# Mutating a minibinder against a Listeria booriae DUF960 protein

The target is the DUF960 domain-containing protein from Listeria booriae.

Target sequence: MPPKYRTRAIDAEIPYEIQDVLWQLFTIMKESQKPIDYLHVFELSIEPTTQRQTIHHRQEVPKYKKTVHVTLTTTKPMHHTILIIEEADYGMMLFLSDY

Starting minibinder sequence: MTQSERLRREIREWKRELAELAYREAERLSPEEAEEIRAAFERAERSVAKGGDEGLIRAAVGLKRAYRAIEAALQ

Predicted complex (target, then binder):
Amino acid sequence: MPPKYRTRAIDAEIPYEIQDVLWQLFTIMKESQKPIDYLHVFELSIEPTTQRQTIHHRQEVPKYKKTVHVTLTTTKPMHHTILIIEEADYGMMLFLSDY
Amino acid sequence: MTQSERLRREIREWKRELAELAYREAERLSPEEAEEIRAAFERAERSVAKGGDEGLIRAAVGLKRAYRAIEAALQ
């Protein structure tokens, strides 16, 4: 598995429980037979009726979007826009503002 | 300097680096590699035109990836 890195901001603000979900979603798509982009966007929001973590996972080239709802066990759901950028040898998780 | 200004500077710098690589290695580039360089410039321009910091990030990363790919192919 290629190395996974995160910015200090991600480390400080995003609990491991959520980071793990984002990496799992990315890995599932990467291991699928579908073409993958080098830039993945995760829009995190709070489902209003259930208070579950909603994650909209999207890429632009080719366009894909998938929405999942996750019941977090140790973390309150949150609102953020988080990227995973895939370089040749590693992935980096960061906030849009980190770049 | 704003993130947008920094991103636009990075895009200009990678465009310059890629153009310099293309010029310097012109006799070593295959037709496919030359086309990839041209296509990388086009993709970066489209990403910038879509706007927002996401588009700028896509352009910067895309140009860097193109540079690295051509550099590796010539090694």

Nothing here has been measured: every structure and every effect on binding is a computed prediction.

## Q3F and E10S

Both mutations lie in helix 1 of the binder. Q3 hydrogen-bonds to the backbone of target L96 and rests against target S97, while E10 hydrogen-bonds to target Y99.

With Q3F and E10S, the variant is predicted to be a far poorer binder than the starting design, which remains the current lead. It cannot be placed reliably on the target. Phenylalanine cannot make glutamine's hydrogen bond, and serine may be too short to reach Y99, so either mutation could be responsible.

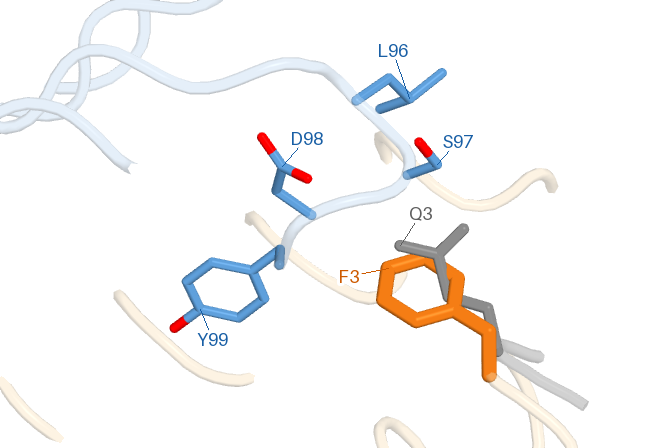
Q3F beside target L96, S97, D98 and Y99, with the old side chain in gray, the new one in orange and target residues in blue. Throughout, dashed lines are the polar contacts of just the one model drawn; the discussion ignores those that don't recur across predictions.

## K64R

Binder K64, in helix 3, only grazes target E87.

In the presence of K64R, predicted binding appears enhanced, and the variant becomes the current lead. R64 forms a salt bridge with target E87 and a hydrogen bond to target Y99. Arginine keeps lysine's charge but ends in a broad group with several hydrogen-bond donors, which probably lets it serve both partners at once.

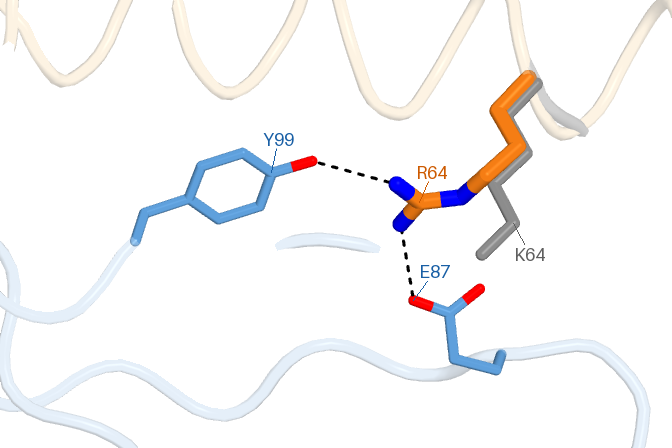
K64R with target E87 and Y99.

## E10F and I57V

In the current lead, binder E10 both hydrogen-bonds to target Y99 and lies against it. Binder I57, in helix 3, nestles among target L83, L96 and Y99.

Modelled affinity after E10F and I57V stands far below that of the current lead. No dependable pose emerges. Phenylalanine removes a hydrogen-bond acceptor, and valine, one carbon smaller than isoleucine, may underfill the hydrophobic patch, but their effects cannot be separated.

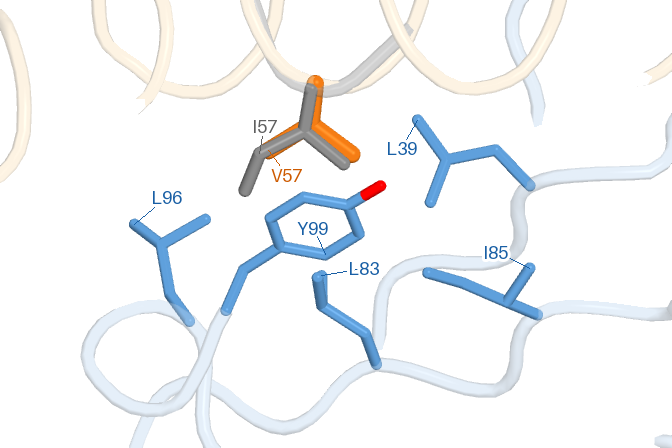
I57V overlaid on the lead's pose, with target L39, L83, I85, L96 and Y99.

## R58L

Binder R58, in helix 3, forms a salt bridge with target D37 and a backbone hydrogen bond to target Y38. It also lies along target Y38, L39 and E60.

R58L is expected to make a much poorer binder than the current lead. The prediction settles on no clear binding position. Leucine is shorter and uncharged, which suggests that this acidic part of the site needs arginine's charge or reach as well as hydrophobic contact.

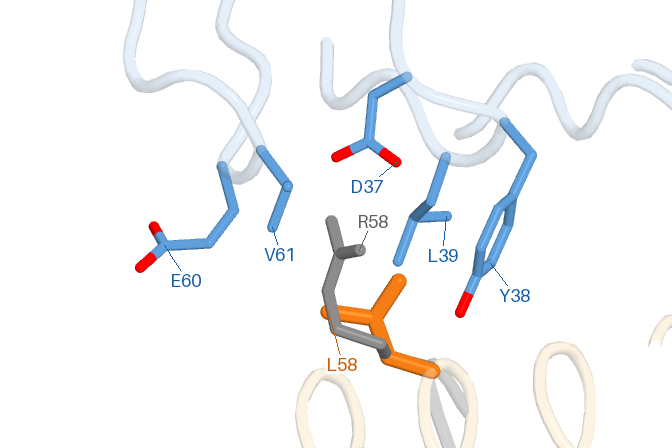
R58L overlaid on the lead's pose, with target D37, Y38, L39 and E60.

## R58Q and R65E

Both arginines belong to binder helix 3. R58 pairs with target D37, while R65 leans on target Y38 and hydrogen-bonds to the backbone of target E86.

With R58Q and R65E present, computed binding appears essentially unaffected, and the current lead is kept. The binder, however, sits differently. Q58 now touches target T71 and hydrogen-bonds to its backbone. E65 touches target E17 and T74 and hydrogen-bonds to T74, though it lies near the like charges of target E17 and D20. A similar outcome in another pose does not show that the original site tolerates losing these arginines.

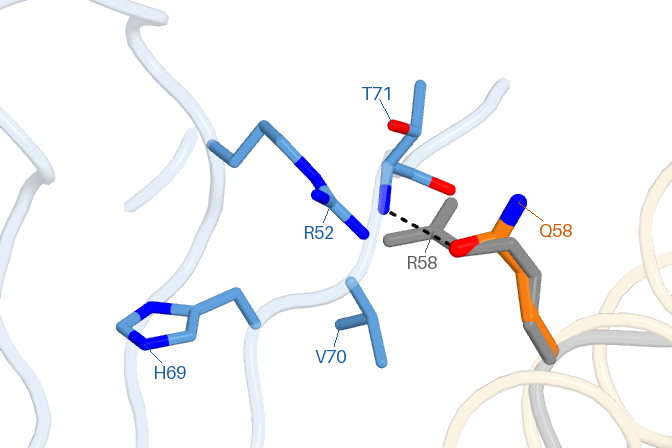
R58Q with target R52, H69, V70 and T71, the earlier binder overlaid on the variant's pose.

## R64P

Binder R64 links helix 3 to target E87 by a salt bridge and to target Y99 by a hydrogen bond.

Predicted affinity after R64P stands below that of the current lead. P64 makes no lasting contact, and binder E10 loses its hold on Y99. Binder R65 picks up a salt bridge with E87, apparently too little to compensate. Proline also lacks a backbone amide hydrogen, so it may distort the helix.

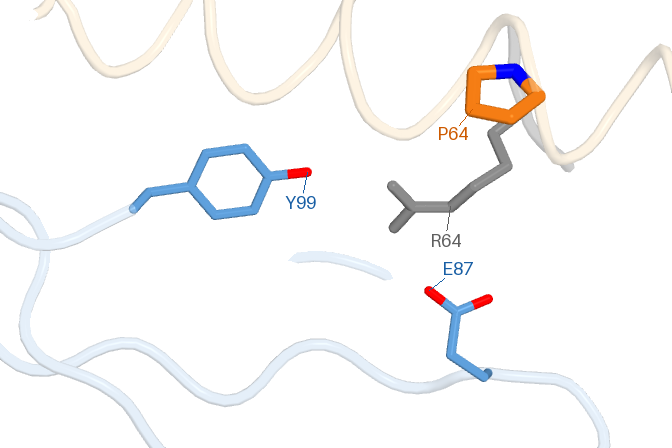
R64P with target E87 and Y99.

## R65V

Binder R65, the next residue along helix 3, rests on target Y38 and hydrogen-bonds to the backbone of target E86.

R65V yields a variant predicted to be a poorer binder than the current lead. V65 has no consistent contact with the target, although binder D53 now meets target L96. Valine is probably too short to reach Y38, and its side chain cannot donate a hydrogen bond.

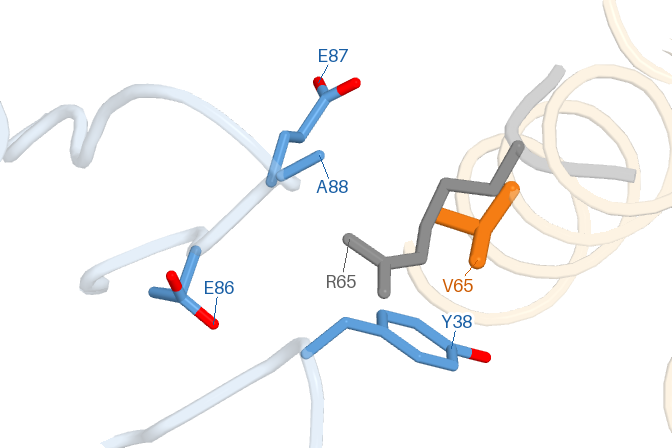
R65V with target Y38, E86, E87 and A88.

## E10Y and R58Q

Binder E10 holds target Y99 from helix 1, while binder R58 engages target D37, Y38, L39 and E60 from helix 3.

In the presence of E10Y and R58Q, modelled binding appears greatly diminished relative to the current lead. The binder's placement is too uncertain to assign contacts. Glutamine cannot form the salt bridge and tyrosine may crowd Y99, but neither explanation is tested alone.

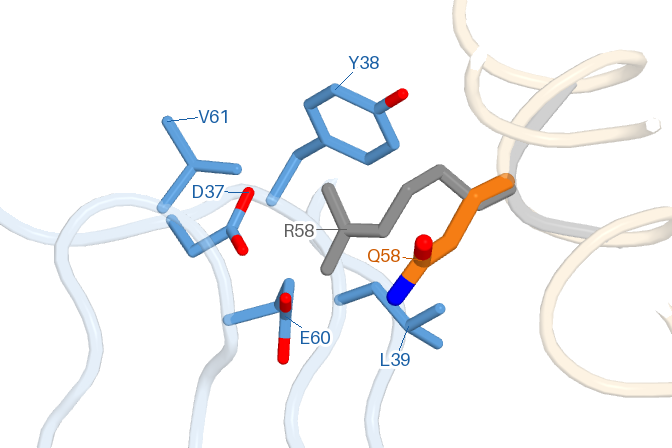
R58Q overlaid on the lead's pose, with target D37, Y38, L39 and E60.

## R65F

Binder R65 combines nonpolar contact with target Y38 and a polar bond to the backbone of target E86.

Computed affinity after R65F stands far below that of the current lead. F65 still lies against Y38, but the hydrogen bond is gone, and binder K50 comes near the like charge of target K63. Contact with Y38 alone seems insufficient, though the contacts do not fully explain why the loss is so large.

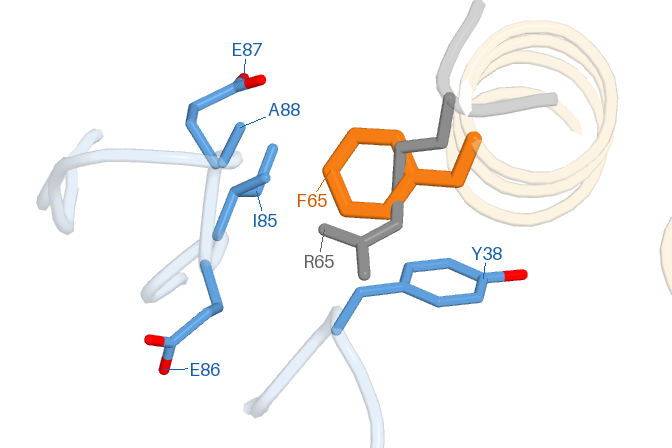
R65F with target Y38, I85, E86, E87 and A88.

## V61A and R65Q

Binder V61 sits against target Y38, I85 and Y99. One turn along helix 3, R65 contacts target Y38 and the E86 backbone.

With V61A and R65Q, the variant is predicted to bind on par with the current lead, and neither mutation is carried forward. A61 touches only Y99, and binder E10 no longer presses against that ring. Q65 preserves arginine's contacts and adds a hydrogen bond to target E87. This suggests that hydrogen bonding matters more than charge at position 65, although a gain there could mask a cost from alanine.

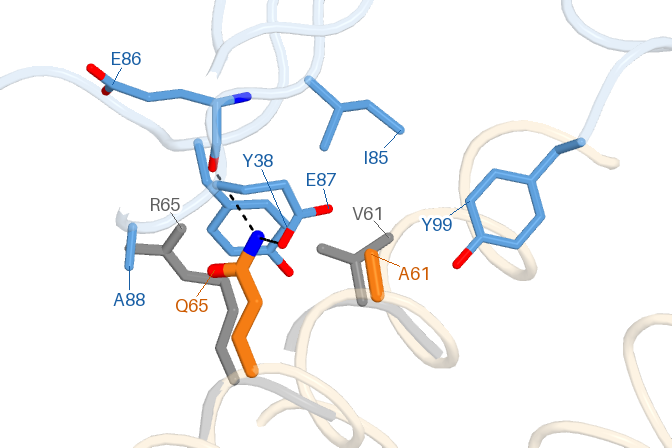
V61A and R65Q with target Y38, I85, E86, E87 and Y99.

## G62S

Binder G62, in helix 3, makes only glancing contact with target Y38.

With G62S present, predicted binding appears diminished relative to the current lead. S62 still only brushes Y38, while binder R58 loses its backbone hydrogen bond to that residue and binder E10 stops resting on target Y99. Even a small side chain here may nudge the helix out of its preferred fit.

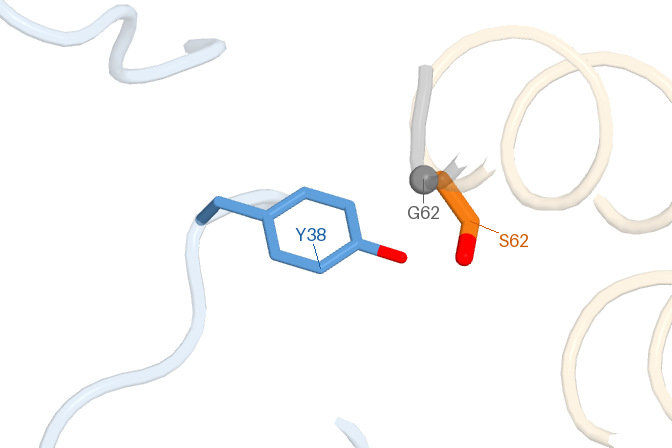
G62S with target Y38.

## E20R and G55S

Binder E20 lies in helix 1 and G55 in helix 3. Neither is in regular contact with the target.

Modelled affinity after E20R and G55S stands above that of the current lead, so this variant, which also carries K64R, takes its place. Neither new residue engages the target, but binder R58 gains a salt bridge with target E60. The benefit is presumably indirect. Serine may steady the helix better than flexible glycine, or the charge reversal may suit an acidic site from a distance. Neither mutation can be credited alone.

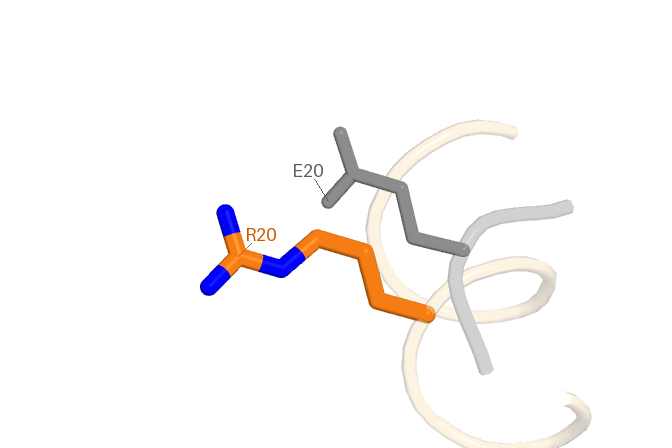
E20R, with no target residue near enough to be drawn.

## I57R and R64K

On binder helix 3, I57 covers target L83, L96 and Y99, while R64 bonds to target E87 and Y99.

I57R and R64K are expected to make a far poorer binder than the current lead. No trustworthy arrangement of the complex is found. Lysine at position 64 has already fared less well than arginine, and I57R probably adds the cost of pushing a charge into a hydrophobic patch.

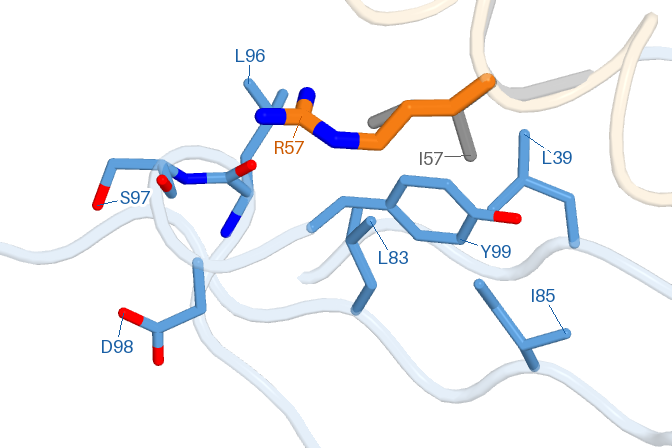
I57R overlaid on the lead's pose, with target residues including L83, I85, L96 and Y99.

## A39R

Binder A39, in helix 2, has no persistent contact with the target.

In the presence of A39R, computed binding appears about unchanged, and the current lead stays. R39 also remains clear of the target, so its long side chain probably extends into solvent.

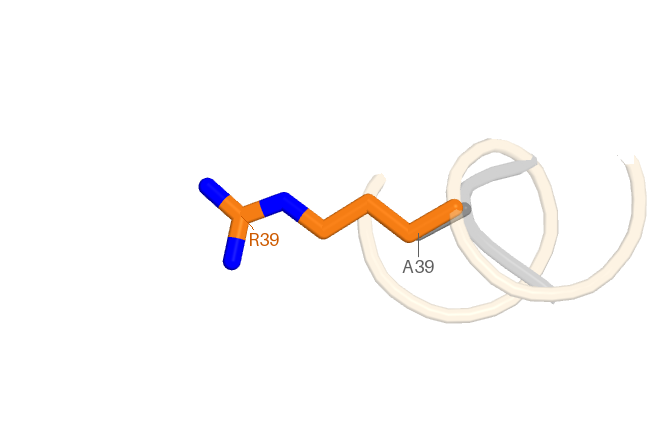
A39R, with no target residue near enough to be drawn.

## G62L

Binder G62 has no side chain and just skims target Y38 from helix 3.

Predicted affinity after G62L stands below that of the current lead. L62 settles against Y38, and binder E54 is no longer close to the like charge of target E60. Both changes look helpful, so the contacts do not explain the loss. Taken with G62S, it suggests that glycine allows a fit that larger residues disturb.

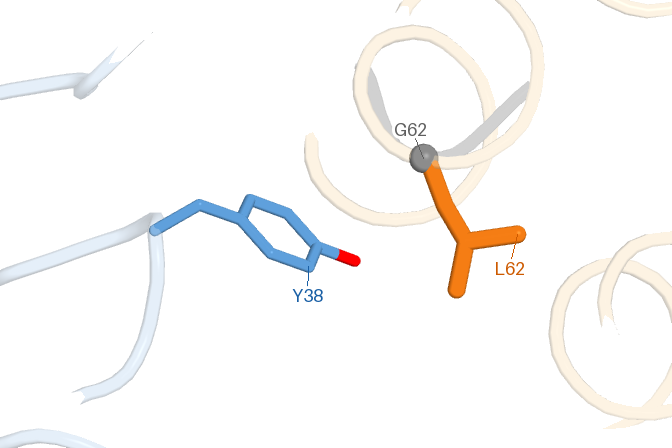
G62L with target Y38.

## L7D and E10D

Binder L7 and E10 both lie against target Y99 from helix 1, and E10 also hydrogen-bonds to it.

With L7D and E10D, the variant is predicted to be a much poorer binder than the current lead. D7 scarcely reaches Y99, and D10 keeps no stable contact. Aspartate probably offers too little nonpolar surface at position 7 and too little length at position 10, though each mutation's share is unknown.

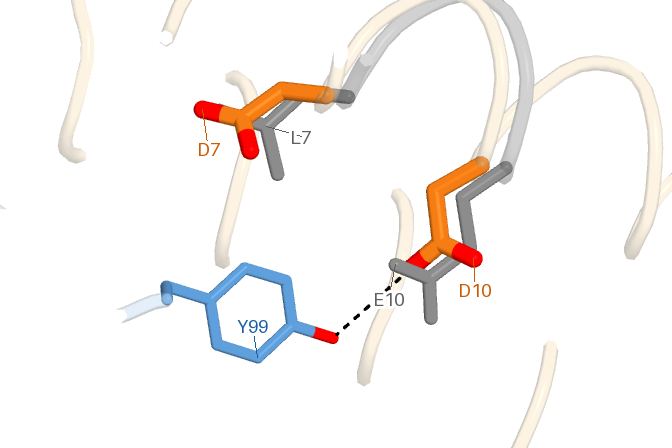
L7D and E10D with target Y99.

## The final design

The best design carries E20R, G55S and K64R. It is predicted to bind far better than the starting design, and its interface is modelled with confidence.

Final sequence: MTQSERLRREIREWKRELARLAYREAERLSPEEAEEIRAAFERAERSVAKGGDESLIRAAVGLRRAYRAIEAALQ

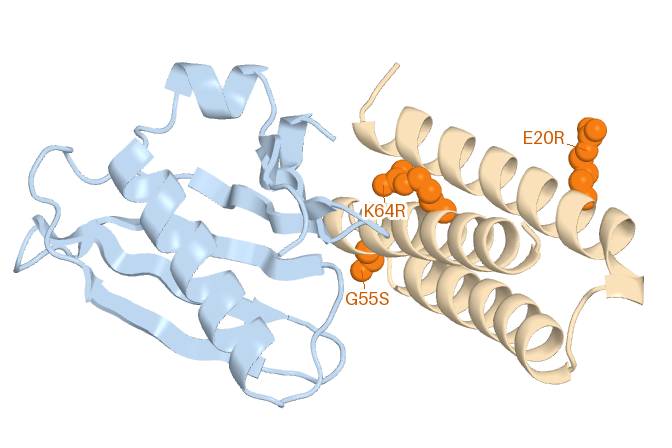
The final complex, with the target in pale blue, the binder in pale orange and the side chains that differ from the start as orange spheres.

## What this target wants from a binder

The predictions favor a hydrophobic center supplied by binder helix 3, with I57 against target L83, L96 and Y99, and V61 against target Y38, I85 and Y99. Helix 1 helps enclose Y99 with nonpolar L7 and the long hydrogen-bond acceptor E10, while its Q3 bonds to the backbone of target L96. Every variant that alters binder position 3, 7, 10 or 57 fares far worse, although each carries two mutations.

Around that center, the predictions favor long polar side chains matched to the target's charges. Binder R58 pairs with target D37 and E60, and binder R64 spans target E87 and Y99, where arginine outperforms lysine. Binder K50 also pairs with target E60, and binder E54 with the target's own R58. Binder position 65 suits a long hydrogen-bond donor, arginine or possibly glutamine, that can lie on target Y38 and reach the E86 backbone.

The predictions also favor keeping binder R20 and S55 together and leaving glycine at position 62. They argue against hydrophobic replacements at 58 or 65, proline at 64 and, less certainly, charged side chains at 7 or 57.